Residue changes in a nanobody against an immunity 50 family protein

The target is an immunity 50 family protein from Pseudomonas, and the binder is a nanobody; each chain is numbered sequentially as shown.

Target sequence: MKFWNELDGSVFLSKVFSTPVPINAIELFGVSIDNDKNNMTIGFDIDEVPDVIPEKWSRTKFNTCRLGLEFGEVRELSMKNIPTSSKLKVEIKKTENSYLVDISTGVSVIRFTAKFVFLRGPTVYFNAERL

Starting nanobody, the first template: QVQLVESGGGLVQAGGSLRLSCAASGSSARFLLLGWYRQAPGKERELVAAINDDGDTVYADSVKGRFTISRDNAKNTVYLQMNSLKPEDTAVYYCNFQGVPSTRGSSKLETYWGKGTPVTVSS

Predicted structure:
């Protein structure tokens, strides 16, 4: 998969960006695993900033776009050297029956398969560290 | 199994209003996305409005400011309030639910479509 716009739940993303948003590096801020539901959620920031401003954001100062991914039926989960301050590269490969997910940099790895992937957000906020 | 029950379509004069409803019944599921689509004769099905489980909404440009999507979580129901209707709004309207089971060990994303409800706006 090449664009966040290809994921289920991306209709909201597509309304605030004028062009497709590439799947690239992320700044991870959270990982949550719900073992009872066999579910995993990640929260992260992307480098791209919305360029189509809806009314609900017209009075909001922001320089950062935040997304989430929800994964169902997670299997073969491997996590190494988390937490990290480095940006992670994201690869999502759709197979016939599942998704192969690799979120990594040199020494940090989050790798697994999932039966579904659902995009959550976008939300926006101001991050002073980006100045 | 989830079954979608639609109501509220029909014939209305331009400038009028209709309120569509679509209720999900059957198995327990956590619905991540609820929406309304429409298809006019000879055209592709298009998104009209969607609402997620956080309450965020999106609208097609052609209906923005005239249509309002809302949901009632207790009833697993989505609504579309359609105001200032135009002849161009004539279509079959379909509700769409995307959800996951609430049961342990099952997280398959399932998509459900209503049978469609005709809306005709006369000039």
């Amino acid at each position: 998969m090449k664009f966040w716009n290809e994921l289920d739940g991306s209709v909201f993303l597509s309304k605030v960006f004028s062009t497709p948003v590439p799947i690239n590096a992320i700044e991870l801020f959270g990982v949550s695993i719900d073992n009872d539901k066999n579910n995993m959620t990640i929260g992260f920031d992307i480098d791209e900033v919305p360029d189509v401003i809806p009314e609900k954001w017209s009075r909001t100062k922001f320089n950062t776009c935040r997304l989430g991914l929800e994964f169902g039926e997670v299997r073969e989960l491997s996590m190494k050297n988390i937490p990290t301050s480095s940006k992670l590269k994201v690869e999502i490969k759709k197979t016939e029956n599942s998704y192969l997910v690799d979120i990594s940099t040199g020494v940090s790895v989050i790798r697994f398969t999932a039966k579904f992937v659902f995009l959550r957000g976008p939300t926006v906020y101001f991050n002073a560290e980006r100045l | 199994q989830v079954q979608l029950v639609e109501s509220g379509g029909g014939l209305v004069q331009a400038g009028g209003s209709l309120r569509l409803s679509c209720a999900a019944s059957g198995s327990s599921a956590r619905f991540l996305l609820l929406g309304w689509y429409r298809q006019a004769p000879g055209k592709e099905r298009e998104l009209v409005a969607a609402i997620n489980d956080d309450g965020d909404t999106v609208y097609a440009d052609s209906v923005k400011g005239r249509f309002t999507i809302s949901r009632d979580n207790a009833k697993n129901t989505v609504y579309l309030q359609m105001n200032s209707l135009k002849p161009e709004d004539t279509a079959v309207y379909y509700c769409n639910f995307q959800g996951v089971p609430s049961t342990r060990g099952s997280s398959k994303l399932e998509t459900y479509w209503g049978k469609g409800t005709p809306v005709t706006v006369s000039s």

Every structure and binding effect below is a computed estimate that only experiments could confirm.

1. Take R30Y in CDR1, D56E in CDR2 and S107Y in CDR3. In the template, Arg30 forms a salt bridge with target Glu70, though target Lys37 and Arg120 lie close with like charge. Asp56 pairs with target Lys56 and rests against Phe12, while the Ser107 side chain hydrogen-bonds to the backbone of Lys37 and sits against Gly72, Glu73 and Phe116. What do the three changes do together? The mutant is computed to be strongly unfavorable, and the template stays. The model cannot place it reliably, so no new contacts can be read. One plausible factor is that Tyr30 has no positive charge to offer Glu70.

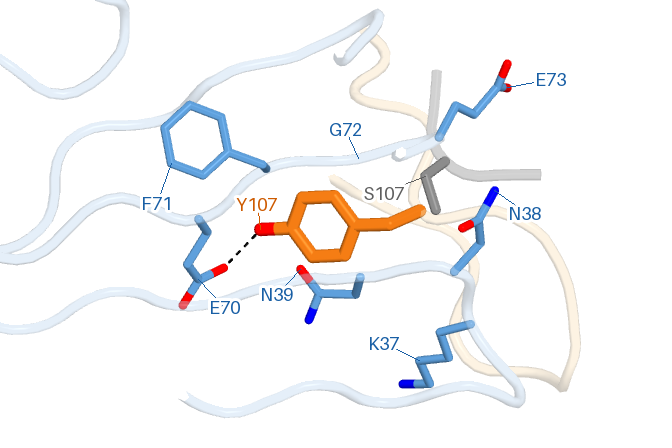
Close-up of S107Y, with the old side chain gray, the new one orange and target residues, including Lys37, Gly72 and Glu73, blue. These views use one predicted model apiece and draw its polar contacts as dashes; some don't hold up in repeat predictions, and the text doesn't count them.

2. Does the interface depend on Arg104 in CDR3, which forms a salt bridge with target Asp36? The mutant carries R104K with two CDR2 changes, I51R and T57S, at residues that only graze target Phe12. The modelled interface is essentially unchanged, and the template is kept. Arg51 and Ser57 still graze Phe12, Lys104 finds no steady partner, and binder Gln98 gains a hydrogen bond to target Asp8. Perhaps that gain offsets the lost salt bridge.

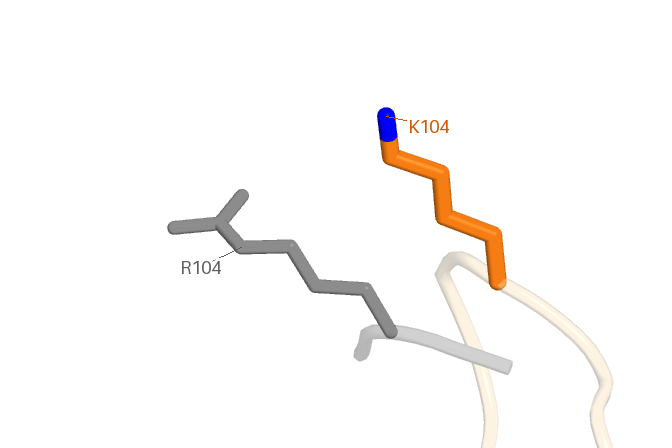
Close-up of R104K, with the old binder laid onto the new pose and no target residue close enough to be drawn.

3. How does the template respond to R30A, N52R and S107N? Arg30 pairs with target Glu70, Asn52 in CDR2 lies against Phe12, and Ser107 bonds to the backbone of Lys37. The combination is predicted to impair binding, so none of it is carried forward. Ala30 has no steady contact. Arg52 keeps Phe12 and hydrogen-bonds to the backbone of Gly121, but sits near the like charge of Arg120. Asn107 now uses its own backbone to bond with Glu73, Leu33 gains contact with Phe118, and Asp54 loses its salt bridge with Arg120. Weaker charge pairing is a likely contributor.

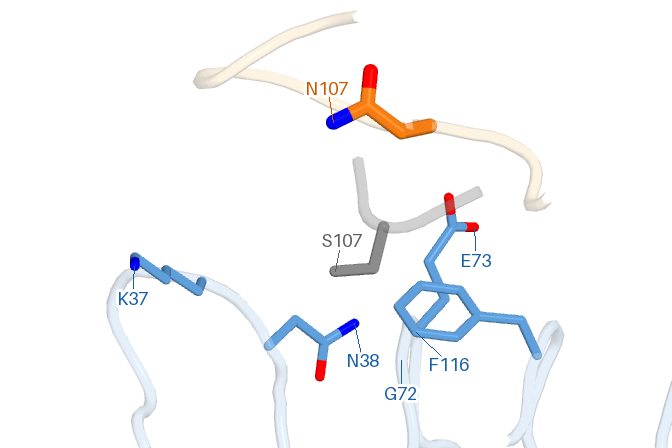
Close-up of S107N, with target residues Lys37, Asn38, Gly72, Glu73 and Phe116.

4. What follows from D56T, Y59N and L109V? Asp56 pairs with target Lys56, the backbone of Tyr59 in CDR2 hydrogen-bonds to Lys15, and Leu109 in CDR3 nestles against Asp8, Phe116 and Phe118. The modelled interface deteriorates sharply, and the template stands. No dependable placement emerges, so the new contacts are unknown. Threonine cannot supply the negative charge facing Lys56, which may matter, but the three changes are not separated.

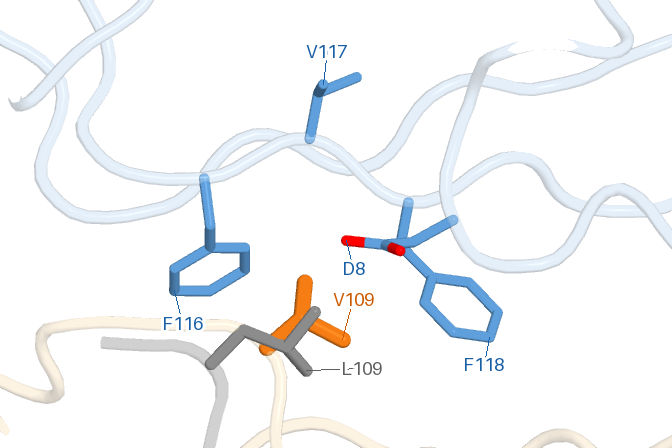
Close-up of L109V, with target residues Asp8, Phe116, Val117 and Phe118.

5. Can larger hydrophobic side chains serve the template? Here L33W replaces a CDR1 leucine resting on target Phe12, T57I replaces a threonine that grazes the same residue, and V100F replaces a CDR3 valine lying against Phe116. The mutant is computed to be highly unfavorable and is set aside. Again the model settles on no trustworthy pose. Crowding by the bulkier side chains is a reasonable guess, not something the model shows.

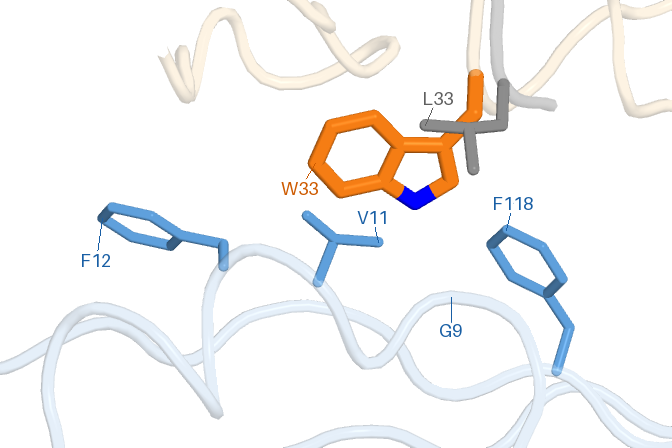
Close-up of L33W, with target residues Gly9, Val11, Phe12 and Phe118.

6. What if aromatic rings replace two charged residues? The mutant has R30Y and D56W, removing the partners of target Glu70 and Lys56, plus Q98H in CDR3, where glutamine grazes Asp8 and Phe118. Binding is predicted to be severely impaired, and the template does not change. Its position on the target cannot be modelled with confidence. Losing both charges at once could explain much of this, though Q98H is not tested separately.

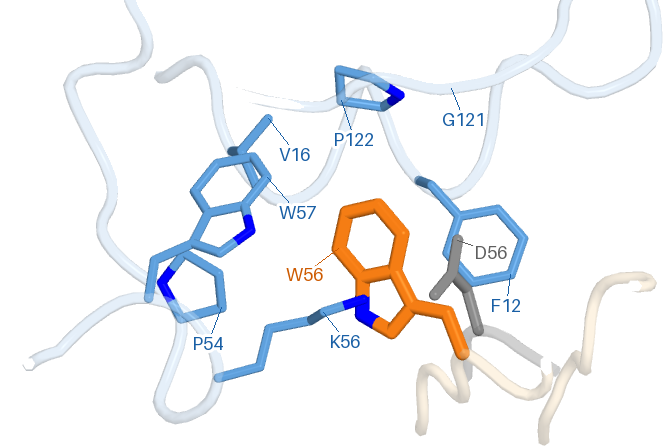
Close-up of D56W, with target residues including Phe12, Lys56, Trp57 and Pro122.

7. How much do D53E, V100L and G105R alter the template? Asp53 in CDR2 forms a salt bridge with target Arg120, Val100 rests on Phe116, and Gly105 in CDR3 skims Asp36, Lys37, Asn38 and Glu73. The computed effect is roughly neutral, so the template remains. Glu53 loses Arg120 and comes near the like charge of Glu70. Leu100 keeps Phe116, while Arg105 skims Asn35, Asp36 and Glu73. Elsewhere, Leu33 reaches Phe118 and Gln98 hydrogen-bonds to Asp8, so gains and losses may roughly cancel.

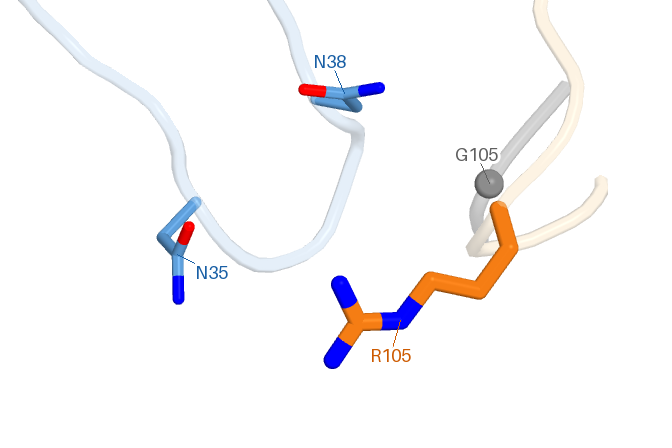
Close-up of G105R, with target residues Asn35 and Asn38.

8. Next come I51Y, D54Y and L109K. Ile51 grazes target Phe12, Asp54 in CDR2 forms a salt bridge with Arg120, and Leu109 lies against Asp8, Phe116 and Phe118. Is the exchange worthwhile? The mutant is computed to be unfavorable, and the template is retained. Tyr51 still grazes Phe12, Tyr54 lies over Arg120 and Gly121, and Ser107 bonds to the backbone of Glu73. Lys109 gains a salt bridge with Asp8 and keeps Phe116 but loses Phe118. A charged lysine probably suits this partly aromatic surface less well than leucine.

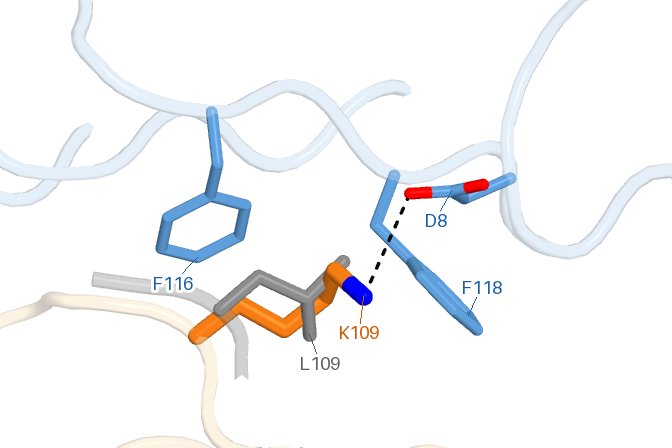
Close-up of L109K, with target residues Asp8, Phe116 and Phe118.

9. What happens with L33E, D53R and V58L? Leu33 rests on target Phe12, Asp53 pairs with Arg120, and Val58 in CDR2 covers Phe12 and Lys15. The modelled interface deteriorates, leaving the template in place. Glu33 keeps Phe12, and Leu58 extends to Val11. Arg53 pairs with Glu70 but also lies against Arg120. Ala50 gains Phe12, Gln98 gains Phe118, Arg30 moves away from Arg120, and Arg104 no longer lies against Asp36. Placing Arg53 beside Arg120 likely swaps attraction for repulsion.

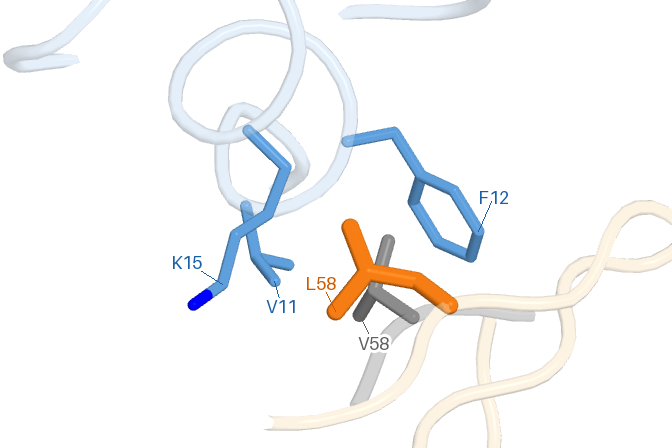
Close-up of V58L, with target residues Val11, Phe12 and Lys15.

10. Would L33Q, D54Y and T103S serve better than the residues they replace? Leu33 rests on target Phe12, Asp54 pairs with Arg120, and Thr103 in CDR3 has no steady contact. The mutant is predicted to improve binding, so it becomes the template with all three changes. Gln33 now lies against Phe118, Tyr54 covers Arg120, Ser103 remains without a partner, and Gln98 hydrogen-bonds to Asp8. Yet the salt bridges from Asp56 to Lys56 and from Arg104 to Asp36 disappear. The contacts do not clearly account for the gain.

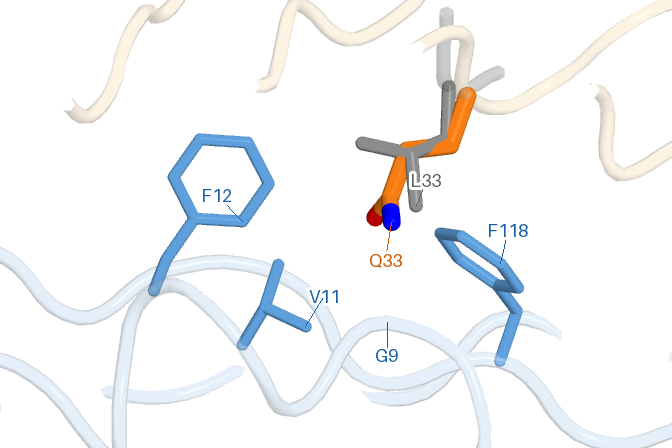
Close-up of L33Q, with target residues Gly9, Val11, Phe12 and Phe118.

11. Starting from this new template, what do L32F, D56R and Y59V bring? Leu32 in CDR1 lies against target Phe118, Asp56 now merely grazes Phe12, and the Tyr59 backbone bonds with Lys15. The mutant is computed to be very unfavorable and is not adopted. The model offers no reliable pose. Arg56 would bring a positive charge toward target Lys56, a probable source of repulsion, but the other two changes may also contribute.

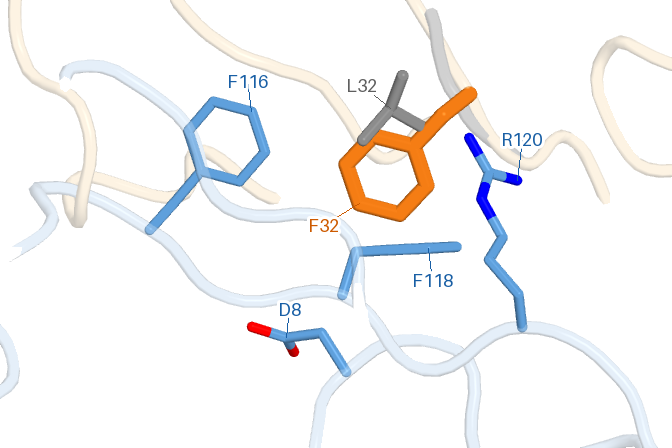
Close-up of L32F, laid onto the earlier design's pose, with target residues Asp8, Phe116, Phe118 and Arg120.

12. Do L32M, Y59G and L109K fare differently? Leu32 rests on target Phe118, Tyr59 bonds through its backbone to Lys15, and Leu109 touches Asp8, Phe116 and Phe118. Binding is predicted to be impaired, and the template stays. Met32 touches Phe118 and Arg120, and Gly59 preserves the backbone bond. Lys109 pairs with Asp8 but gives up Phe118. Gln33 gains Phe12 and Asp56 regains Lys56, while Asp61 loses its salt bridge with Lys15, Gln98 its bond to Asp8, and Ser107 its contact with Glu73. As before, lysine's charge may suit the phenylalanines poorly.

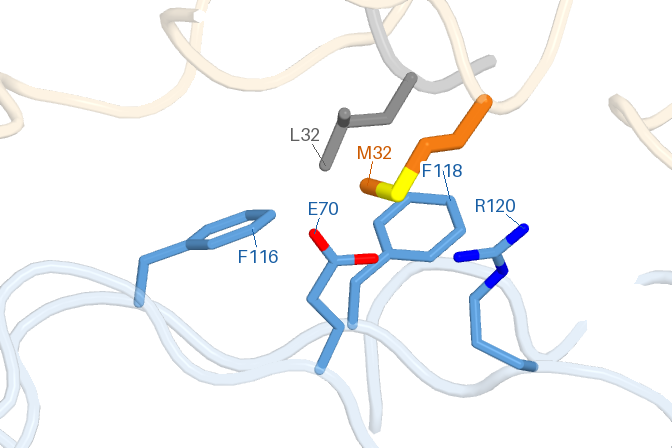
Close-up of L32M, with target residues Glu70, Phe116, Phe118 and Arg120.

13. What do Y54D, G55D and P101S do? Tyr54 covers target Arg120, whereas Gly55 in CDR2 and Pro101 in CDR3 have no steady contact; Y54D restores the starting aspartate. The modelled interface improves greatly, and the mutant becomes the template, carrying all three changes. Asp54 only grazes Arg120, and Asp55 and Ser101 have no steady partner. Gln33 shifts from Phe118 to Phe12, Asp56 regains its salt bridge with Lys56, and Gln98 trades its bond to Asp8 for contact with Phe118. Ser107 leaves Glu73. Added negative charge near Arg120 may help, but the contacts do not settle it.

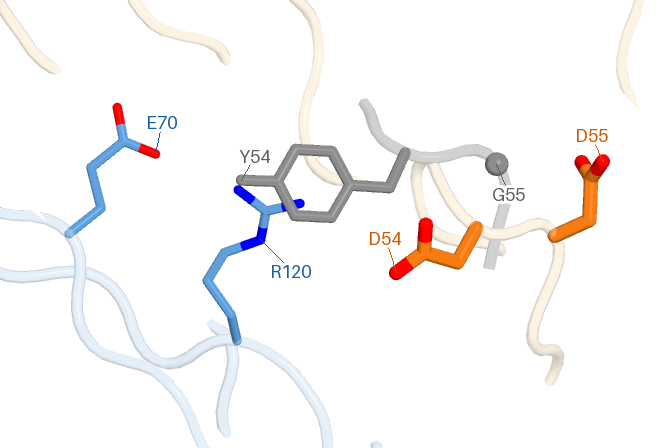
Close-up of Y54D and G55D, with target residues Glu70 and Arg120.

14. Are Gln33 and Asp55 worth keeping? Q33L and D55G return both to their starting residues, alongside T111S near the end of CDR3. Gln33 rests on target Phe12; Asp55 and Thr111 have no steady contact. The mutant is computed to be unfavorable, so the template holds. Leu33 touches both Val11 and Phe12, while Gly55 and Ser111 touch nothing steadily. The added contact does not explain the decline.

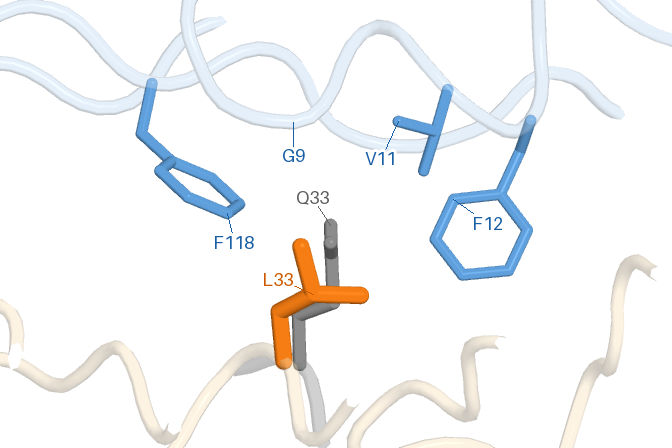
Close-up of Q33L, with target residues Gly9, Val11, Phe12 and Phe118.

15. How does the template take L32W, A50K and Y59W? Leu32 rests on target Phe118, Ala50 in CDR2 on Phe12, and Tyr59 grazes Lys15. The modelled interface deteriorates badly, and the changes are dropped. Trp32 spreads over Glu70, Phe118 and Arg120, Lys50 only grazes Val11 and Phe12, and Trp59 still skims Lys15. Gln33 bonds to the backbone of Gly9 and reaches Phe118, and Ser107 touches Phe116. Arg30, however, loses its salt bridge with Glu70, a plausible part of the cost.

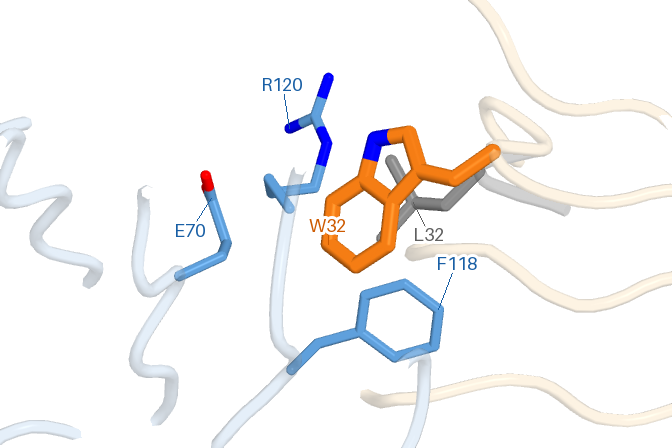
Close-up of L32W, with target residues Glu70, Phe118 and Arg120.

The best design overall is the template from the thirteenth mutant. It differs from the start by L33Q, G55D, P101S and T103S, and is predicted to bind far better.

Final sequence: QVQLVESGGGLVQAGGSLRLSCAASGSSARFLQLGWYRQAPGKERELVAAINDDDDTVYADSVKGRFTISRDNAKNTVYLQMNSLKPEDTAVYYCNFQGVSSSRGSSKLETYWGKGTPVTVSS

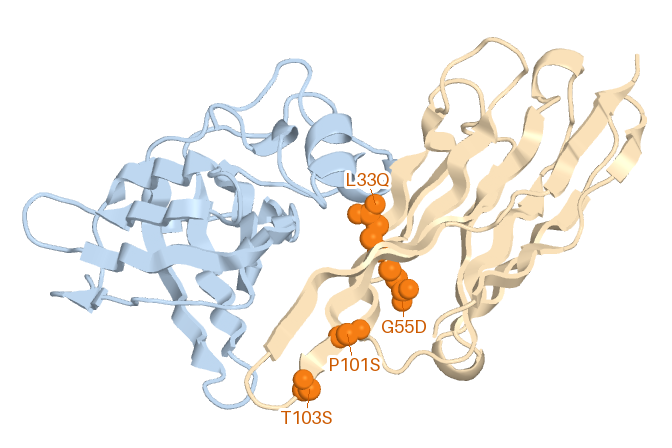
The whole final complex, with the target pale blue, the binder pale orange and the side chains that differ from the start as orange spheres.

What does this target want from a binder? The predictions favor charges that match its own. A positive Arg30 faces Glu70, and mutants with tyrosine or alanine there all fare worse. Asp56 faces Lys56; glutamate, threonine, tryptophan and arginine all appear in much weaker mutants, though always with other changes. Asp53 suits Arg120: glutamate is tolerated in a neutral mutant, while arginine appears in a worse one.

Around Phe12, Phe116 and Phe118, the predictions favor compact, mostly hydrophobic side chains. Leu32 and Leu109 outlast every substitute tried, and Ala50 fits against Phe12. Val100 seems to accept leucine, but phenylalanine appears only in a failed combination. Position 33 is an exception, since glutamine is present in both improvements and its return to leucine accompanies a decline. At position 107, small Ser is favored over tyrosine or asparagine.

Asp55 is promising but unproven alone, and position 54 is ambiguous, with tyrosine in one worse and one better mutant. Arg104 looks replaceable by lysine. The predictions advise against adding positive charge near Lys56 or Arg120, bulky aromatics at positions 32 and 33, and lysine at positions 50 and 109. Since changes always came in groups, each lesson is best tested singly.